The target is a winged helix-turn-helix transcriptional regulator from Actinomycetota; the sequence used here may be one domain of it.

Target sequence: MDSFLNLPSPDYDADDILVVSDSEQLRALADDARRRIVAILRERAATTTELAEAVGLAKGTVAHHLKVLEGAGLVKVVRTRRVRALTESFYGRVARLFVIKSTDDYSNMRIRLSPADAAAFQRRLDRLARDVQAAAVLKGEEYEFMATLYPTGDFT

Starting binder, a 64-residue minibinder and the first reference: SEEEEAEELRKELKEVMREMKREFKRRSKGLSKEEKERVYEKLSESYMEDVYELIEEYGWEVIL

Every structure and every binding outcome described here was computed from modelled complexes of the two chains, and none was measured.

The first design combined L13Y+Y52F. Leu13, on the binder's first helix, packed against the target's Ile17, while Tyr52, on the second helix, only grazed the target's Leu7 and Leu97. The pair was predicted to bind about as well as the reference, so neither edit was kept. Tyr13 reached Asp16, Ile17 and Leu97, and Phe52 packed on Phe4, but the whole pose shifted and the binder's Glu5 gave up its salt bridge with the target's Lys101. The new aromatic contacts may simply have been paid for by that lost charge pairing.

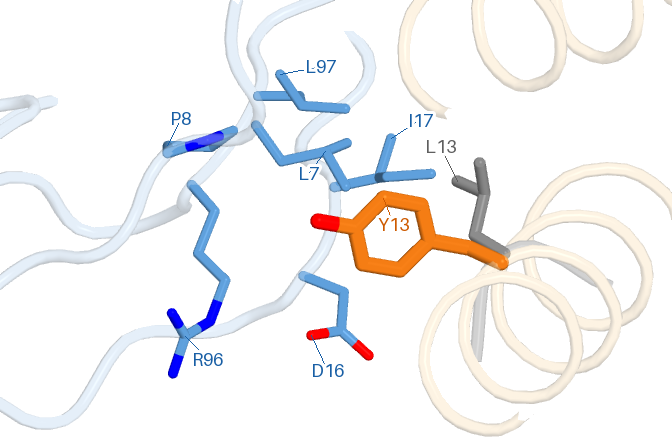
Close-up of L13Y, with the old side chain in gray, the new one in orange and target residues including Asp16, Ile17 and Leu97 in blue. These views use one predicted model apiece and draw its polar contacts as dashes; the text goes by what most predictions agree on, which may be fewer bonds.

The next design carried E45I+L64V. Glu45, on the second helix, hardly met the target's Asn6. Leu64, at the very end of the chain, packed on the target's Val38, and its backbone hydrogen-bonded to Arg93. This design too was predicted to bind about equally well, and the reference stayed put. Ile45 now packed on Asn6, and Val64 swapped Val38 for Ala39 without the bond to Arg93. Valine is smaller than leucine, so a modest gain at one site may have offset a modest loss at the other.

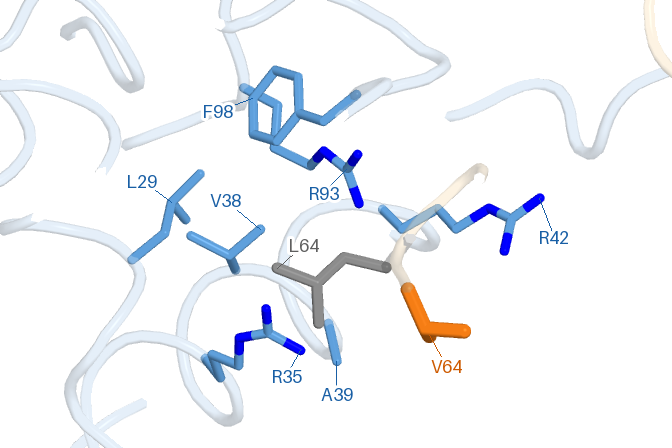
L64V at the end of the binder, near the target's Val38, Ala39 and Arg93.

E2L+L13F came next, both on the first helix. Glu2 lay against the target's Lys101 without forming a salt bridge, and Leu13 packed on Ile17. The design was predicted to bind better and became the new reference. Leu2 kept Lys101 and added Ser21; Phe13 kept Ile17 and added Val19. On the second helix, the binder's Leu43 and Tyr47 also gained contact with the target's Phe4. A likely reason is the extra nonpolar surface the two edits supplied, though their shares can't be separated.

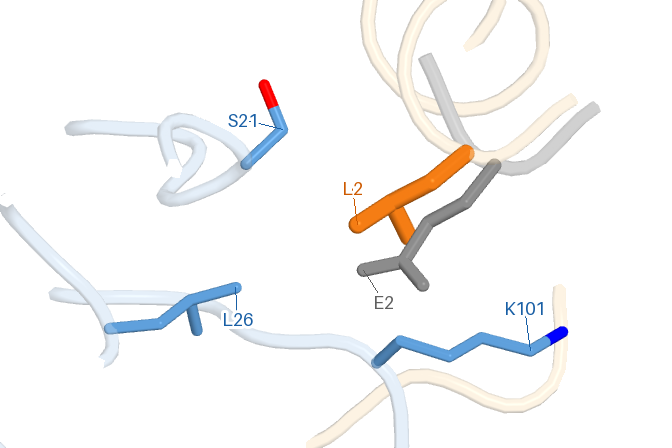
E2L beside the target's Ser21, Leu26 and Lys101.

F24Y+I55A then changed one residue on each helix. Phe24 packed on the target's Met1 and Phe4, and Ile55 packed on Val99. The prediction was worse binding, so both edits were dropped. Tyr24 held no steady contact with the target, Ala55 only brushed Val99, and Leu43 and Tyr47 lost their hold on Phe4. Alanine is too small to replace much of isoleucine's contact, and the tyrosine's added hydroxyl may have suited a greasy site poorly.

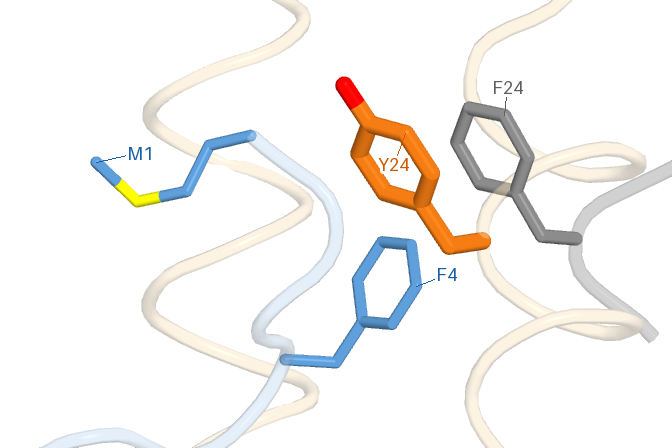
F24Y near the target's Met1 and Phe4.

The following design held E23L+Y40H. Glu23, on the first helix, had no steady contact with the target. Tyr40, on the second, packed on Met1 and Phe4, and its side chain hydrogen-bonded to the backbone of Ser3. Together the edits were predicted to bind better, and they were carried forward. His40 kept both the hydrogen bond and the packing on Phe4 but let go of Met1; Leu23 still touched nothing steadily. Histidine is also aromatic and able to hydrogen-bond, which may explain why the site accepted it, but the contacts don't show where the gain came from.

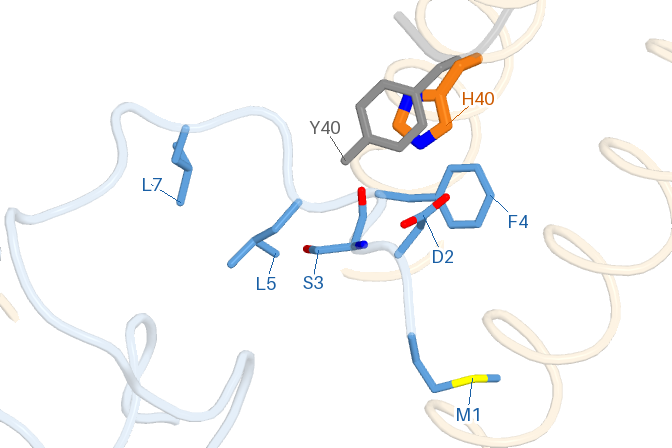
Y40H among the target's N-terminal residues, including Met1, Ser3 and Phe4.

R10L+K21R+Y58L was a triple edit. Arg10, on the first helix, packed on the target's Val19 and used its side chain to hydrogen-bond to that residue's backbone and to Ser21. Lys21 grazed Asp2 and Phe4, and Tyr58 offered a backbone hydrogen bond to Lys101. This design was predicted to bind much worse, and the reference was unchanged. The model settled on no reliable arrangement of the two chains, so there are no new contacts to read. Leucine can't make arginine's side-chain hydrogen bonds, which is a plausible part of the failure, but the other two edits can't be ruled out.

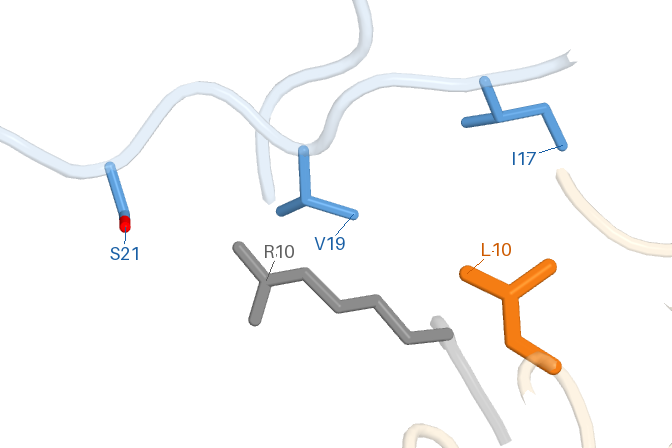
R10L near the target's Ile17, Val19 and Ser21.

Another triple followed: L2M+E8A+L64P. Leu2 packed on Ser21 and Lys101, Glu8 had no steady contact, and Leu64 lightly touched a cluster that included Arg35, Val38 and Arg93. The design was predicted to bind better and became the reference. Met2 kept its two contacts and added Leu26, while the backbone of Pro64 hydrogen-bonded to Arg93 and neighboring Ile63 gained Arg35. Methionine's long, flexible, nonpolar side chain probably helped it reach Leu26, but the gain belongs to the three edits jointly.

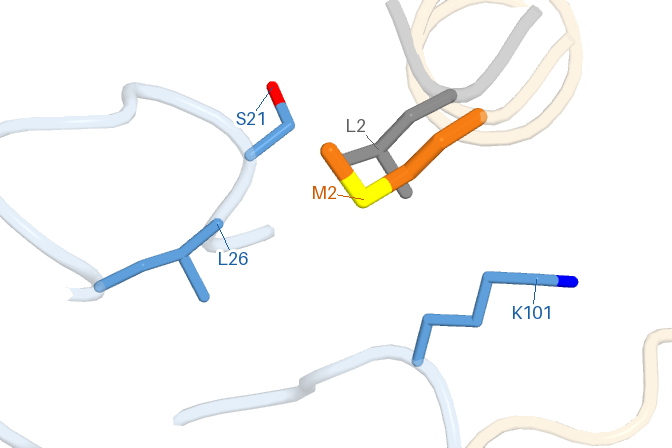
L2M with the target's Ser21, Leu26 and Lys101.

E3Y+A6L altered two neighbors on the first helix. Glu3 hydrogen-bonded to the target's Ser21, and little Ala6 just touched Val19 and Ser21. The outcome was much worse predicted binding, so the edits were not kept. Leu6 did pack on Val19 and Ser21, but Tyr3 only brushed Glu141 and Tyr143, and Met2 lost Leu26. The bulk of the two new side chains may have disturbed a closely fitted stretch of helix.

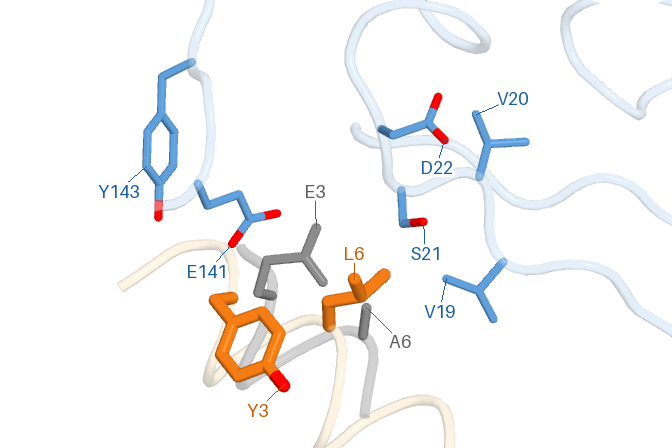
E3Y and A6L, with target residues including Val19, Ser21, Glu141 and Tyr143.

H40A+V51M moved to the second helix. His40 packed on the target's Phe4 and Asn6, with a side-chain hydrogen bond to the backbone of Phe4, and Val51 packed on Ile17. The design was predicted to bind worse and was set aside. Met51 still packed on Ile17, whereas Ala40 barely met Phe4. Alanine has neither a ring nor a side chain that can hydrogen-bond, so the loss at position 40 is the likelier cause, though the design doesn't isolate it.

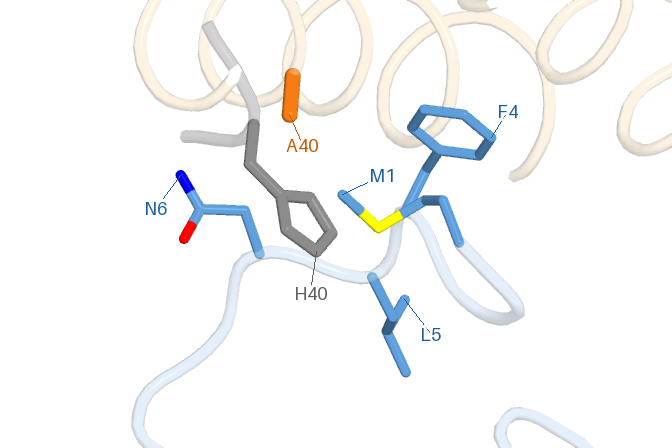
H40A near the target's Phe4, Leu5 and Asn6.

A6E+Y52N returned to position 6, where Ala6 lightly touched Val19 and Ser21, and to Tyr52, which grazed Arg42 and Leu97. Predicted binding was much worse, and the reference held. Glu6 actually gained packing on Val19 and Ser21 and a hydrogen bond to Ser21, but Glu3 lost its own bond to that serine, and Asn52 had no steady contact. One polar contact seems to have displaced another; that alone hardly accounts for so large a drop.

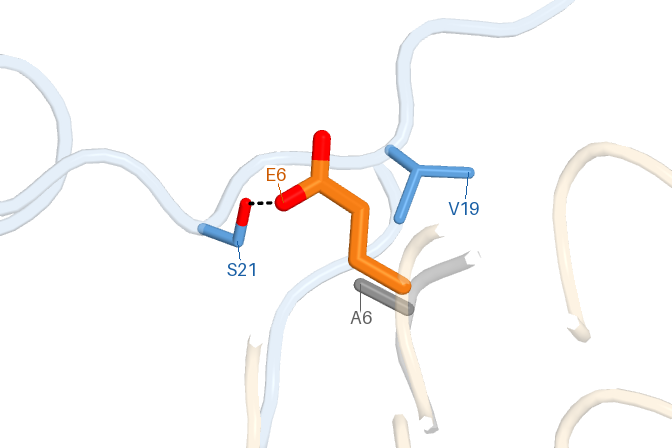
A6E beside the target's Val19 and Ser21.

L9D+Y47K+M48Q placed polar or charged groups at three sites. Leu9, on the first helix, skimmed Val19 and Val99. On the second, Tyr47 packed on Phe4, Leu5 and Asp16 and hydrogen-bonded to Asp16, while Met48 packed on Leu5 and Leu97. The design was predicted to bind much worse and was not carried forward. No trustworthy complex emerged, so individual contacts can't be compared. Putting charge and polarity where the reference had mostly nonpolar contacts is a reasonable explanation for the three together.

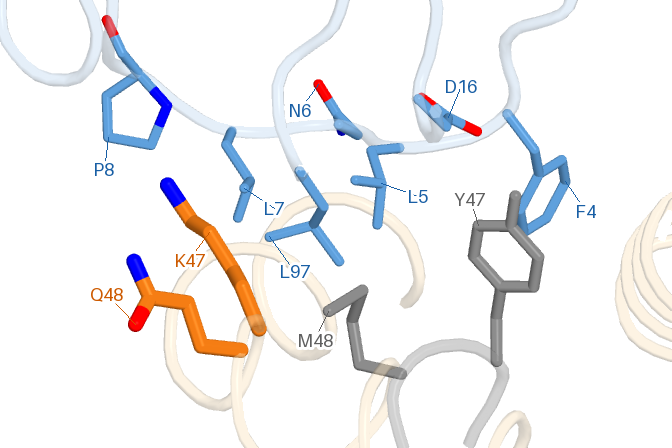
Y47K and M48Q, with the variant laid onto the earlier design's pose, near the target's Phe4, Leu5, Asp16 and Leu97.

E3K+E5R+L43F reversed two charges on the first helix and enlarged a side chain on the second. Glu3 hydrogen-bonded to Ser21, Glu5 formed a salt bridge with the target's Lys101, and Leu43 packed on Phe4. Predicted binding was again much worse, and the reference stayed. Phe43 still packed on Phe4, but Lys3 and Arg5 had no steady contact. Positive side chains near a target lysine would be expected to repel it, which fits the loss of the salt bridge.

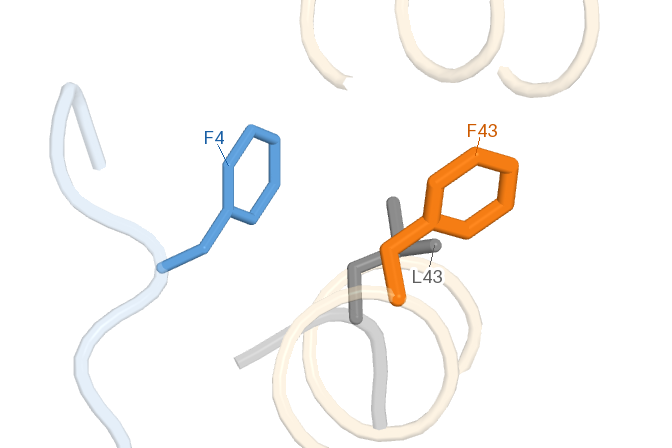
L43F against the target's Phe4.

M2A+H40V+S44L changed both helices. Met2 packed on Ser21, Leu26 and Lys101; His40 packed on Phe4 and Asn6 and hydrogen-bonded to the backbone of Phe4; the side chain of Ser44 hydrogen-bonded to the backbone of Asn6. The design was predicted to bind much worse, so all three edits were dropped. Ala2 retained only Lys101, and neither Val40 nor Leu44 kept a steady contact. The new side chains at 40 and 44 can't hydrogen-bond, and alanine is much shorter than methionine; any of these losses could have contributed.

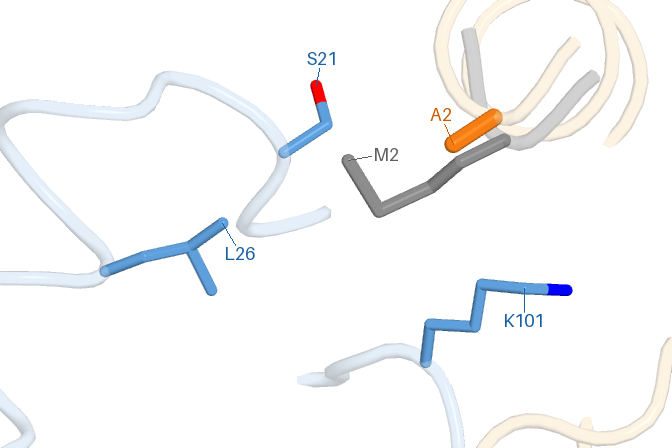
M2A near the target's Ser21, Leu26 and Lys101.

F24L+G59N paired a helix residue with one in the loop before the binder's strand. Phe24 packed on the target's Phe4, and Gly59 used its backbone for two hydrogen bonds with Ser102, one of them to that residue's backbone. The prediction was worse binding, and the reference was retained. Leu24 lost Phe4, as did Leu43 and Tyr47, while Asn59 kept just the backbone-to-backbone bond. Leucine lacks the aromatic ring that had met Phe4, a likely contributor alongside the weakened loop contact.

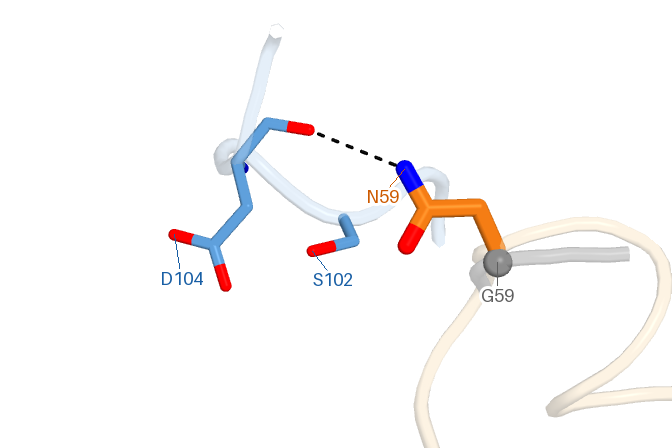
G59N near the target's Ser102 and Asp104.

E61R+I63M fell on the binder's strand. Glu61 packed on Ile100 and Ser102, Ile63 packed on Leu29, Arg35, Phe98 and Ile100, and both paired through their backbones with the target, at Ile100 and Phe98 respectively. The design was predicted to bind about equally well, so the reference did not change. Arg61 and Met63 kept all of those contacts, and the backbone of residue 63 added a hydrogen bond to Arg42. Backbone pairing doesn't directly depend on side-chain identity, which may be why the strand absorbed both edits.

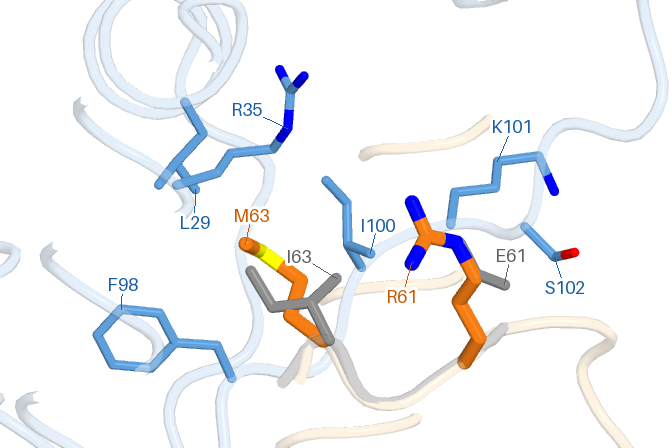
E61R and I63M beside target residues including Phe98, Ile100 and Ser102.

L9V+R10Q made two milder substitutions on the first helix. Leu9 skimmed Val19 and Val99; Arg10 packed on Val19 and hydrogen-bonded to its backbone and to Ser21. Even so, predicted binding was much worse, and neither edit was kept. Val9 packed on Val19, and Gln10 kept both its packing and its bond to the Val19 backbone, but the bonds from residue 10 and from Glu3 to Ser21 were gone. Glutamine is shorter than arginine and uncharged, which may explain its lost reach to Ser21.

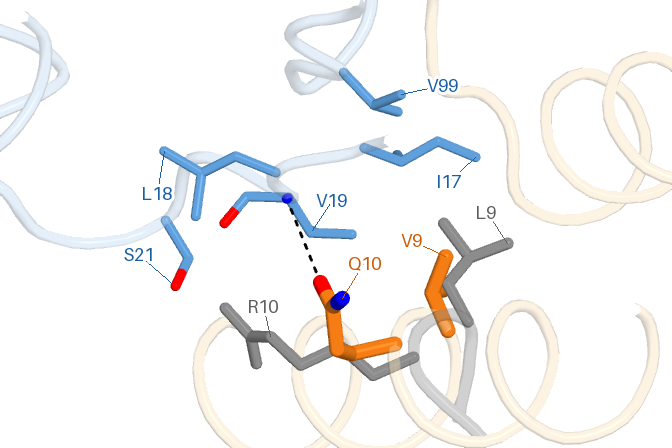
L9V and R10Q near the target's Ile17, Val19, Ser21 and Val99.

E5D+L9G+F24Q spread three edits along the first helix. Glu5 held the salt bridge with Lys101, Leu9 touched Val19 and Val99 lightly, and Phe24 packed on Phe4. The result was much worse predicted binding, with the reference unchanged. Once more the model found no dependable complex, leaving no new contacts to interpret. Glycine and glutamine take nonpolar surface away from positions 9 and 24, a likely part of the problem, but the effect of shortening Glu5 can't be separated.

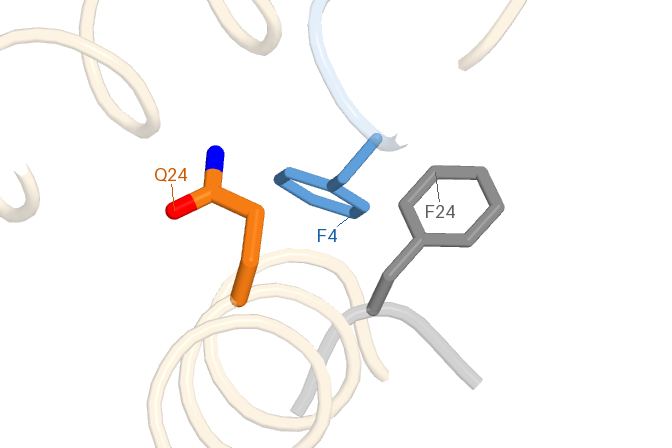
F24Q by the target's Phe4, with the variant laid onto the earlier design's pose.

L9F+Y52L went the other way at position 9, making it larger. Leu9 had its light contact with Val19 and Val99, and Tyr52 grazed Arg42 and Leu97. The design was predicted to bind much worse and was not adopted. Phe9 packed on Ile17 and Val19, yet Arg10 lost its contacts with Val19, Met2 lost Leu26, and Leu52 had no steady contact. The bulkier ring may have crowded out its neighbors, so that its own gains came at their expense.

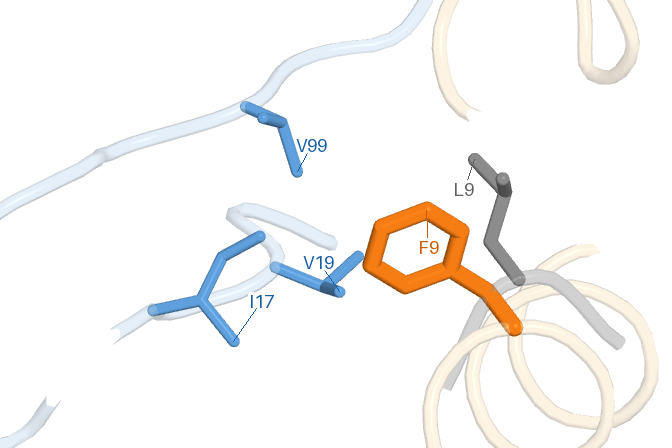
L9F with the target's Ile17, Val19 and Val99.

R10H+H40N edited one polar contact on each helix. Arg10 packed on Val19 and hydrogen-bonded to its backbone and to Ser21; His40 packed on Phe4 and Asn6 and hydrogen-bonded to the backbone of Phe4. The design was predicted to bind much worse, and the reference stood. His10 scarcely met Val19, and Asn40 kept its packing on Phe4 but not the hydrogen bond. Histidine is shorter than arginine, which fits the lost contacts at position 10, while the simultaneous change at 40 leaves the blame shared.

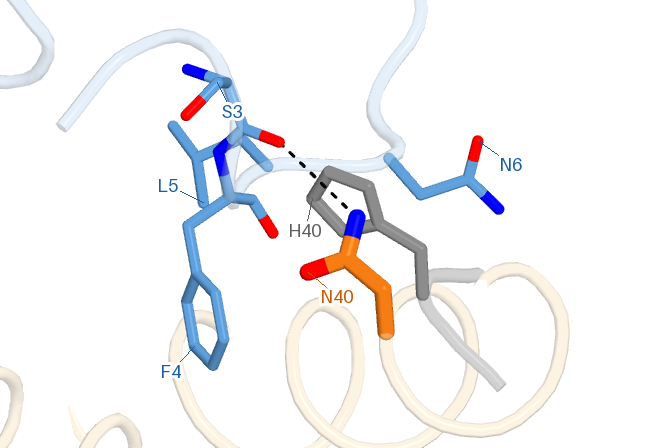
H40N near the target's Ser3, Phe4, Leu5 and Asn6.

The best design of the run was therefore the one that introduced L2M+E8A+L64P. Compared with the starting binder it carries E2M+E8A+L13F+E23L+Y40H+L64P. It was predicted to bind much better than the start, and the model was confident of its pose.

Final binder: SMEEEAEALRKEFKEVMREMKRLFKRRSKGLSKEEKERVHEKLSESYMEDVYELIEEYGWEVIP

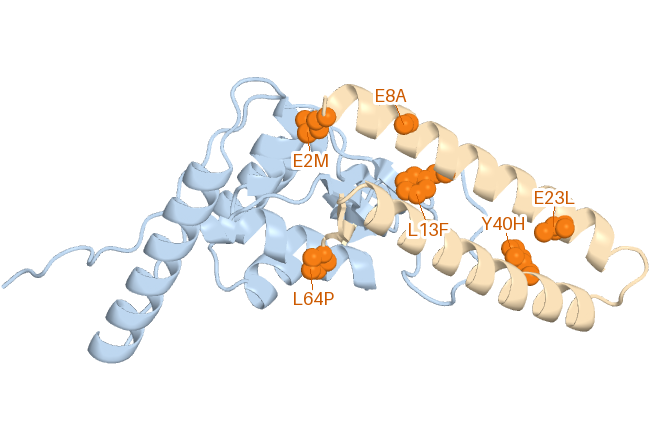
The whole final complex, with the target in pale blue, the binder in pale orange and the side chains that differ from the start shown as orange spheres.

What the predictions favor for this target is a binder that meets three neighboring areas at once. The first is the stretch around Val19, Ser21 and Lys101, met by the start of the binder's first helix. Position 2 favored a long nonpolar side chain, with methionine in the best design. Glutamate suited positions 3 and 5, facing Ser21 and Lys101; the designs that put positive charge there did badly. Position 6 favored small alanine, since both designs with something larger fared much worse. Arginine at 10 looks important: leucine, glutamine and histidine each appeared in much worse designs, though never alone. Leucine at 9 also seems closely fitted, as smaller, larger and charged replacements all came with heavy losses. At 13, phenylalanine came with a gain, covering Ile17 and Val19.

The second area is the target's N-terminal loop, centered on Phe4. Position 24 favored phenylalanine over tyrosine, leucine or glutamine. Position 40 favored a side chain that offers both a ring and a hydrogen bond: histidine did well, while alanine, valine and asparagine appeared in losing designs. Leu43, Ser44, Tyr47 and Met48 complete this surface, and the predictions give no good reason to make 47 or 48 charged or more polar.

The third is the target's exposed strand, from Phe98 to Ser102. Here backbone pairing by binder residues 59, 61 and 63 carries much of the contact. Side chains at 61 and 63 had some freedom, but Gly59 is better left alone, and Ile55 is better kept large and nonpolar to cover Val99.

The things to avoid are positive charge facing Lys101, extra bulk at position 6, and the loss of Arg10 or of the aromatic contact with Phe4. Most of these edits were tested in company, so each preference is a strong hint rather than an isolated effect. A new contact was also no guarantee of a better prediction: several losing designs gained one while disturbing its neighbors.